The target was 6-phospho-3-hexuloisomerase.

Target sequence: MIKKTGKEIINKVASIINDLDEEQVDTFVDEIVKSRTIFVIGAGRSGLVARAFAMRLMHLGFSVYVVGDTVTPSLRPGDLLVAISGSGETASVVSSIITAREHKARVIAITGQEESTVAKGAGVFVKIQTVVRKEKKDRDYTANQLSGATATLTPLGTVFELSSLIFCDSVIAELMKIMGTTESEMKRQHANIE

Starting nanobody binder, numbered sequentially along the chain: QVQLVESGGGLVQPGGRLRLSCAASGFPLIVHYMQWYRQSPGTERELVAAIGVLGSSTDYGDSVKGRFTISRDNAKTTVYLEMNSLKPEDTATYYCSALYGNREYWGRGTQVTVSS

Modelled complex:
Amino acid sequence: MIKKTGKEIINKVASIINDLDEEQVDTFVDEIVKSRTIFVIGAGRSGLVARAFAMRLMHLGFSVYVVGDTVTPSLRPGDLLVAISGSGETASVVSSIITAREHKARVIAITGQEESTVAKGAGVFVKIQTVVRKEKKDRDYTANQLSGATATLTPLGTVFELSSLIFCDSVIAELMKIMGTTESEMKRQHANIE
Amino acid sequence: QVQLVESGGGLVQPGGRLRLSCAASGFPLIVHYMQWYRQSPGTERELVAAIGVLGSSTDYGDSVKGRFTISRDNAKTTVYLEMNSLKPEDTATYYCSALYGNREYWGRGTQVTVSS
């Protein structure tokens, strides 16, 4: 059962990564490369993904802050807010986007919902679609009532967060190529920070 | 030891040109974001220009846009500020700044004086 469940999760994540919009991904990476200081935000498990991403960015020498940690500097023009929200309606994330725009900072997001407040507020986002919408048809009525939300082998947020984490690590690998940074150099920078 | 060293400042007549350089050394990795600031006595330090790691992303203060150009040579770890059509109002100490690992590093500055 564990091996079967794990394989199913891997297959869902692989499908989500394969379906990423290349233009959205390219724009997301470009915004990071252009930024002065990067601020990351997410709530709950998405907050853990944001923190993991921040750590990786710091290993590359970026200036990075996690919103809600210690004394955080004010956002300025040229700064970038990276928002992670599966629903795209997380109140703290929406509030941070509003603040970032008031300070003329740039905003990018990772979200599962393109019609969400987060997606609209950011303008630039990568859609990680974890919910497969099936048309209701004149099929087996019982099957229709059971709803496809029986992705109950894992919480919906877990697939979004796993996909987001893998996407973020893939962004780091791409940034390493763009910046010409080797893994050995990253490890040395990590030790200097600690 | 991390160090930023500005050069190329001096006295120039109105309408003249100068090229400032900022040599960065001692950083373990390439510096992703470099900036030029300037300050006149009795004023706050103001942003002149900024440049990202690839050299294609630039930003300029309103008062210098169209006259100044920032560029970088990552092989030499050096950032440049080409200053054209200089005005007396451009007279200031120009500082190079680097953002690296949540720290902001500053050079000692180079004086630019625009006077007849």

All structures and binding outcomes here were computed, and none was checked by experiment.

## Design 1: Y33L and V53F

In the starting binder, which served as the first reference, Y33 in CDR1 rested on target S35 and R36, while V53 in CDR2 grazed target V33 and M179. Swapping them for leucine and phenylalanine gave a predicted loss. No reliable binding pose emerged, so the contacts could not show whether the lost ring or the added bulk was responsible.

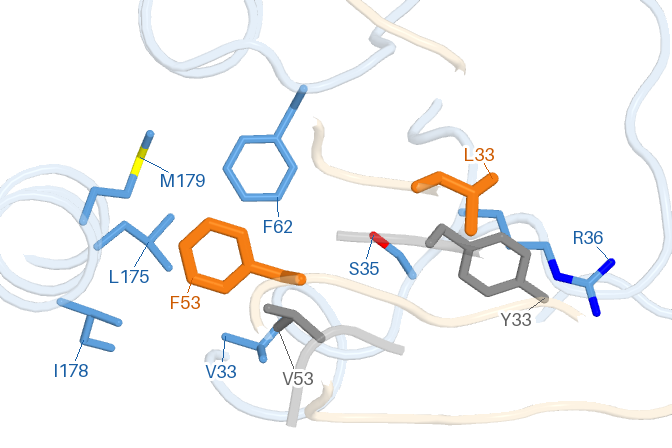
Y33L and V53F near target V33, S35, R36 and M179, with old side chains gray, new ones orange and target residues blue. These views use one predicted model apiece and draw its polar contacts as dashes; the text counts only contacts that most of the models share.

## Design 2: S56D

The swap S56D put a negative charge at a CDR2 position that had no consistent contact with the target. It was predicted to boost binding, and this design became the reference. The aspartate found no lasting partner either, leaving the gain unexplained by contacts.

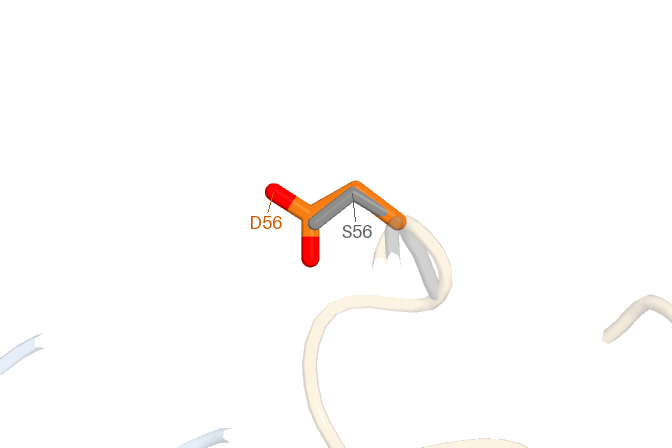
S56D, with the old binder laid onto the new pose and no target residue close enough to draw.

## Design 3: I30L, L54F and L99S

These swaps altered an aliphatic residue in each binder loop. I30 had touched target M179, T182 and M186, L54 had met target V33 and I178, and L99 had leaned on target R36. A large predicted loss followed, with no dependable pose. Reshaping or removing nonpolar side chains may have spoiled the fit, although no single swap could be blamed.

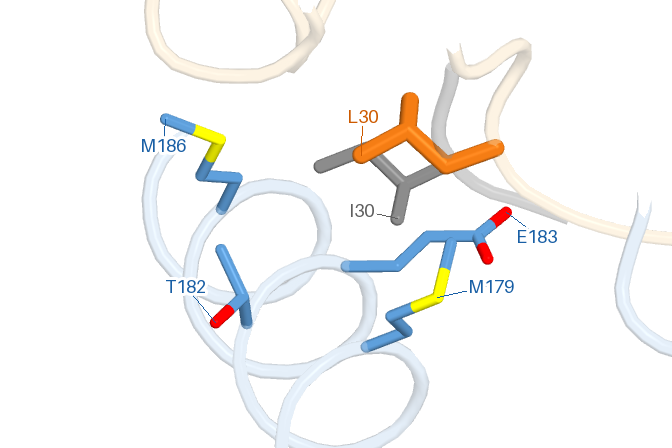
I30L beside target M179, T182, E183 and M186.

## Design 4: L54Q and Y100R

Binder L54, seated against target V33 and I178, became glutamine, and Y100 in CDR3, lying over target G61, became arginine. The design was predicted to bind far worse and could not be placed with confidence. A polar amide may have suited the hydrophobic patch poorly, or arginine may have been a poor substitute for a flat ring over glycine.

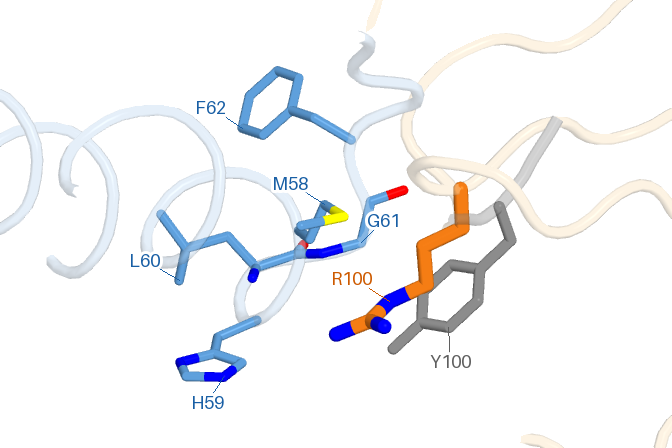
Y100R near target H59, L60 and G61, with the variant laid onto the earlier design's pose.

## Design 5: S57D

Aspartate replaced S57 in CDR2, which sat against target K34. This swap was predicted to diminish binding. D57 still touched the lysine but formed no salt bridge, so the carboxylate may have lost contact with water without compensation. Neighboring opposite charges did not guarantee a benefit.

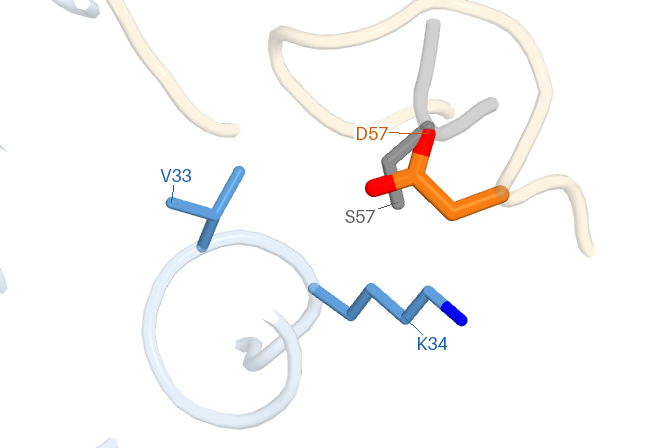
S57D beside target V33 and K34.

## Design 6: H32I and V53I

Two binder residues became isoleucine: H32, which hydrogen-bonded to the backbone of target R36 and touched target F62, and V53, which met target M179. The outcome was a predicted loss. I32 reached target G61, F62 and M179, while I53 stayed on M179. The missing histidine hydrogen bond was a plausible cause, though neither swap was tested alone.

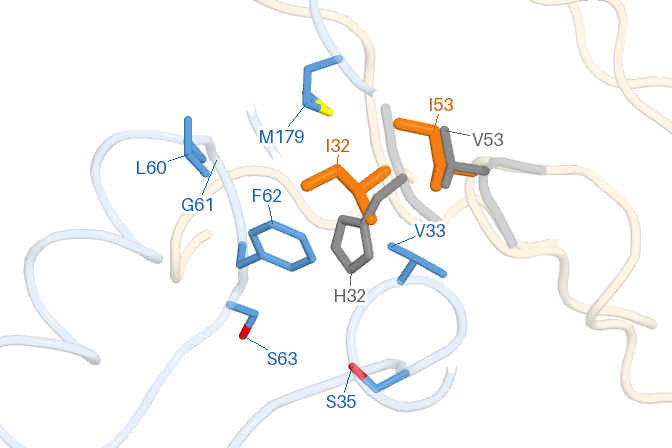
H32I and V53I near target G61, F62 and M179.

## Design 7: Y33G

Y33G removed the CDR1 side chain that lay against target S35 and R36. This alone produced a large predicted loss, and no convincing pose remained. The tyrosine probably supplied important packing, and glycine may also have made the loop too flexible.

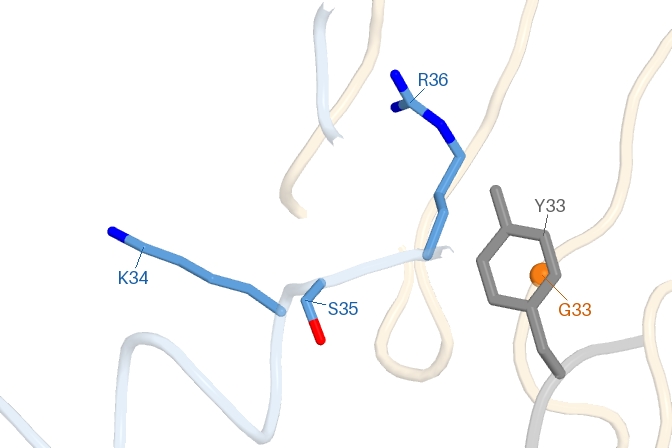
Y33G beside target K34, S35 and R36.

## Design 8: L29Y and Y100F

Binder L29, in contact with target L60, became tyrosine, while Y100, over target G61, lost its hydroxyl. Predicted binding was essentially unchanged, and the reference was kept.

Y29 retained L60, reached target T181 and Q189, and hydrogen-bonded to the backbone of target H59. Binder H32 also gained contact with target M179, and binder N102 a hydrogen bond to target S63, yet these additions brought no net benefit. F100 stayed on G61, suggesting that the ring mattered more than its hydroxyl.

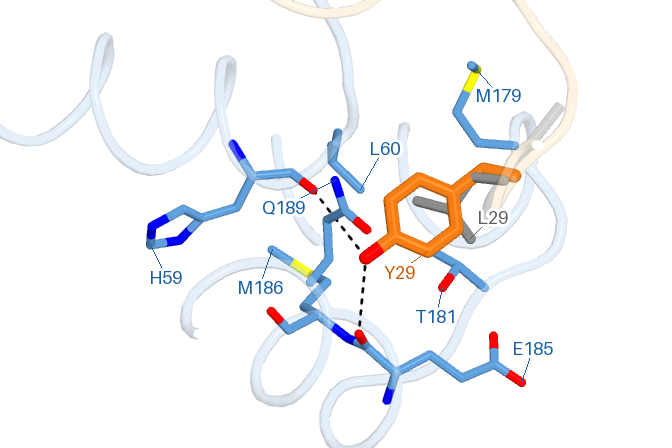
L29Y near target H59, L60, T181 and Q189, with the old binder laid onto the new pose.

## Design 9: L99E

In CDR3, L99 rested against target R36 and was swapped for glutamate. The design was predicted to bind worse. Nevertheless, E99 kept the R36 contact and added a hydrogen bond to target T37 and a salt bridge to target R76, while binder N102 gained packing and a backbone hydrogen bond with target S63. Partly burying a charge in place of leucine may have cost more than these interactions returned.

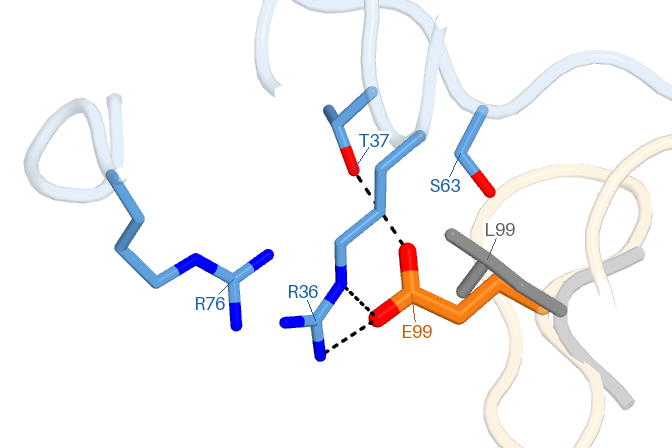
L99E among target R36, T37, S63 and R76.

## Design 10: L29E, Y100S and N102V

Before these swaps, binder L29 touched target L60 and binder Y100 covered target G61. N102 in CDR3 hydrogen-bonded to the backbone of target V64 and lay against target Y65. The combination was predicted to diminish binding sharply, leaving no trustworthy pose. Lost packing at positions 29 and 100 could have contributed, as could valine's lack of a hydrogen-bonding side chain.

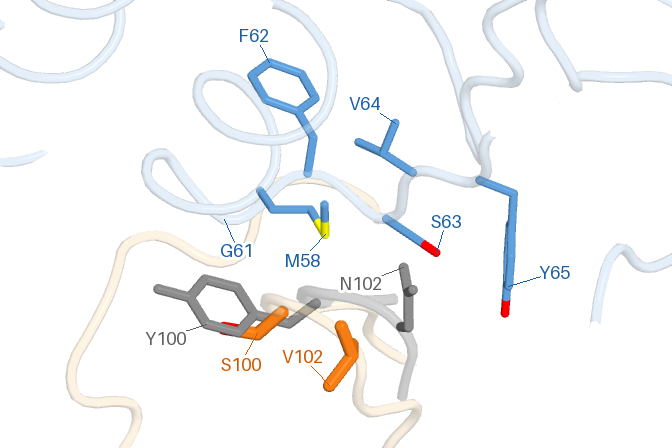
Y100S and N102V near target G61, V64 and Y65.

## Design 11: P28N and N102W

P28 in CDR1, which only brushed target E183, became asparagine, and binder N102, the partner of target V64 and Y65, became tryptophan. The predicted loss was large, and the binder's placement was uncertain. The indole may have fitted poorly where a small amide had bonded, or removing proline may have loosened CDR1.

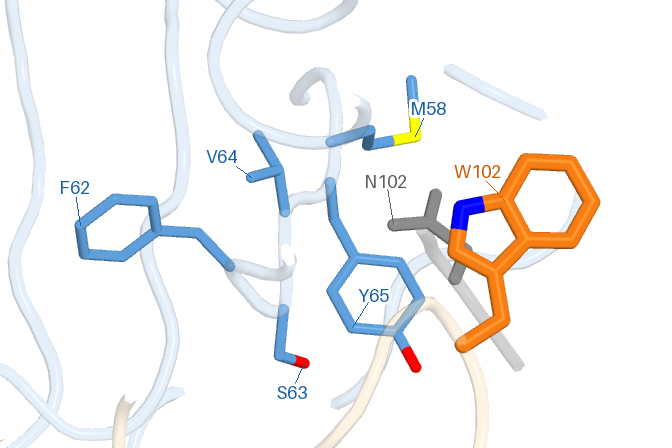
N102W beside target M58, S63, V64 and Y65.

## Design 12: I30M, S57E and N102F

These swaps replaced binder I30 on target M179, T182 and M186, binder S57 on target K34, and binder N102 on target V64 and Y65. The design was predicted to bind much worse. Without a credible pose the cause remained open, although it shared an acid at position 57 with design 5 and the loss of N102 with designs 10 and 11.

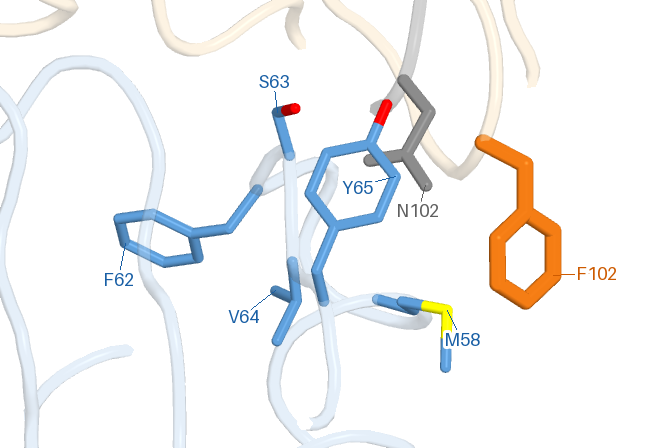
N102F near target M58, V64 and Y65.

## Design 13: G101R and R103G

This pair moved an arginine within CDR3. Binder G101 had shared a backbone-to-backbone hydrogen bond with target G61, whereas R103 had no persistent target contact. The result was a predicted gain, and both swaps joined S56D in the reference.

R101 preserved the G61 bond, lay against target M58, H59 and G61, and hydrogen-bonded to the backbones of M58 and H59. G103 just skimmed target S63, with which binder N102 gained packing and a backbone hydrogen bond. Arginine's reach and hydrogen-bond donors probably suited this stretch of backbone, although glycine may also have helped the loop settle.

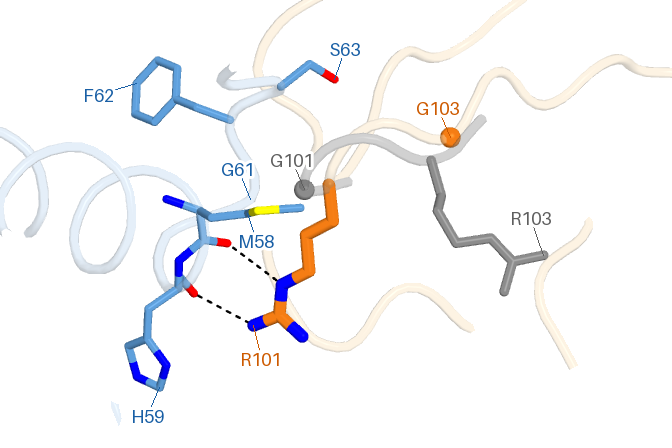
G101R and R103G near target M58, H59, G61 and S63.

## Design 14: N102F

The swap N102F was now made alone. In the new reference, binder N102 touched target M58, S63 and Y65, hydrogen-bonded to S63 through its own backbone, and bonded to the backbone of target V64. Phenylalanine was predicted to diminish binding. It kept contact with M58 and Y65 but lost the hydrogen bonds, suggesting that nonpolar packing could not replace them.

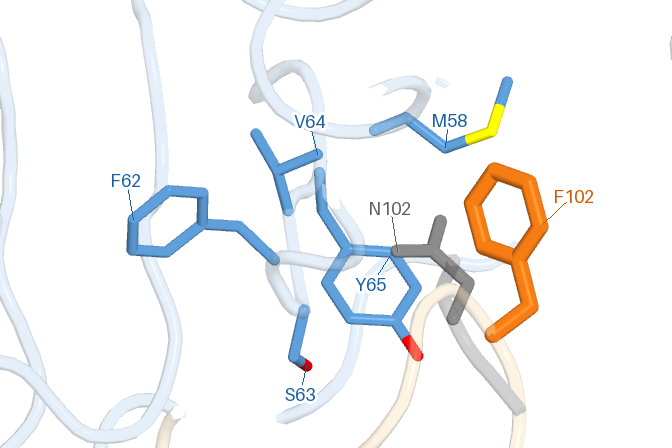
N102F beside target M58, S63, V64 and Y65.

## Design 15: V31P, G52S and V53I

Of the binder residues swapped here, V31 in CDR1 and G52 in CDR2 had no regular target partner, while V53 rested on target M179. The design was predicted to bind better and became the reference.

S52 now touched target K34, I53 remained on M179, and P31 made no stable contact. Binder I30 lost M179, and binder D56 came close to the like-charged target D30. The new K34 contact or a loop stiffened by proline may have outweighed these drawbacks. V53I had also appeared in the predicted loss of design 6, so its own effect stayed unresolved.

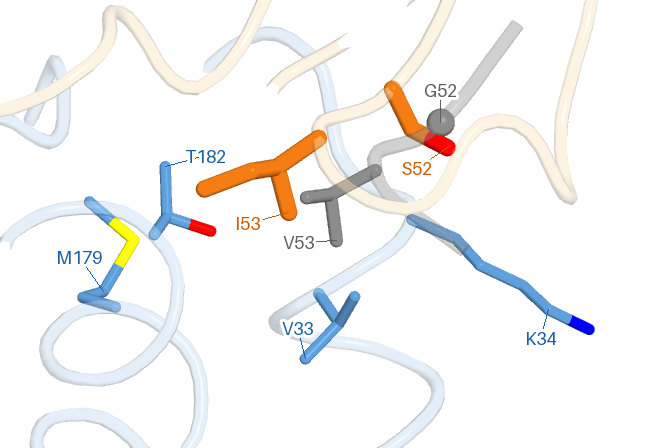
G52S and V53I near target V33, K34, M179 and T182.

## What the predictions favored

Design 15 was the best overall, carrying V31P, G52S, V53I, S56D, G101R and R103G. It was predicted to bind far better than the starting nanobody, with moderate confidence in the modelled interface.

Final sequence: QVQLVESGGGLVQPGGRLRLSCAASGFPLIPHYMQWYRQSPGTERELVAAISILGDSTDYGDSVKGRFTISRDNAKTTVYLEMNSLKPEDTATYYCSALYRNGEYWGRGTQVTVSS

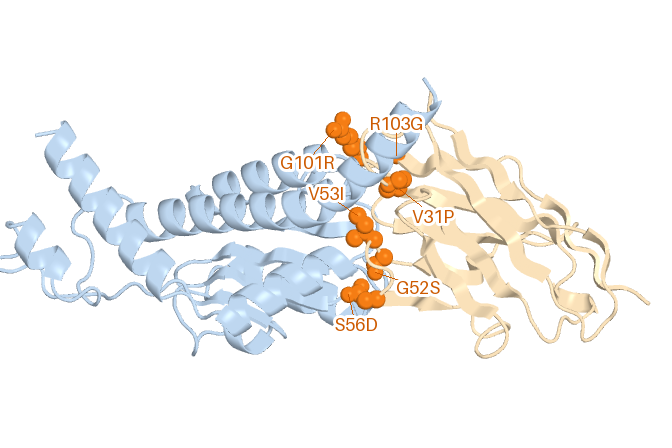
The final complex, with the target pale blue, the binder pale orange and side chains that differ from the start as orange spheres.

The predictions favored a binder that hydrogen-bonded to the target backbone between M58 and V64. In CDR3, this meant a long donor, R101, introduced together with G103, and a small amide, N102. In CDR1, H32 added bonds to the backbones of target R36 and G61.

Around these bonds, the favored binder kept aromatic rings at position 33, against target S35 and R36, and at position 100, over target G61. It placed aliphatic side chains at position 30 on target T182 and M186, 53 on M179, 54 on V33 and I178, and 99 on R36. Small serines at 52 and 57 met target K34, while position 29 appeared to accept leucine or tyrosine. Single swaps supported the preferences at 33, 57, 99 and 102, along with the unexplained benefit of D56; the others rested on combined swaps and were less certain.

The predictions argued against stripping the side chain from binder position 33, putting acids at 57 or 99 merely because a positive target residue lay nearby, and trading the amide of N102 for a hydrophobic group.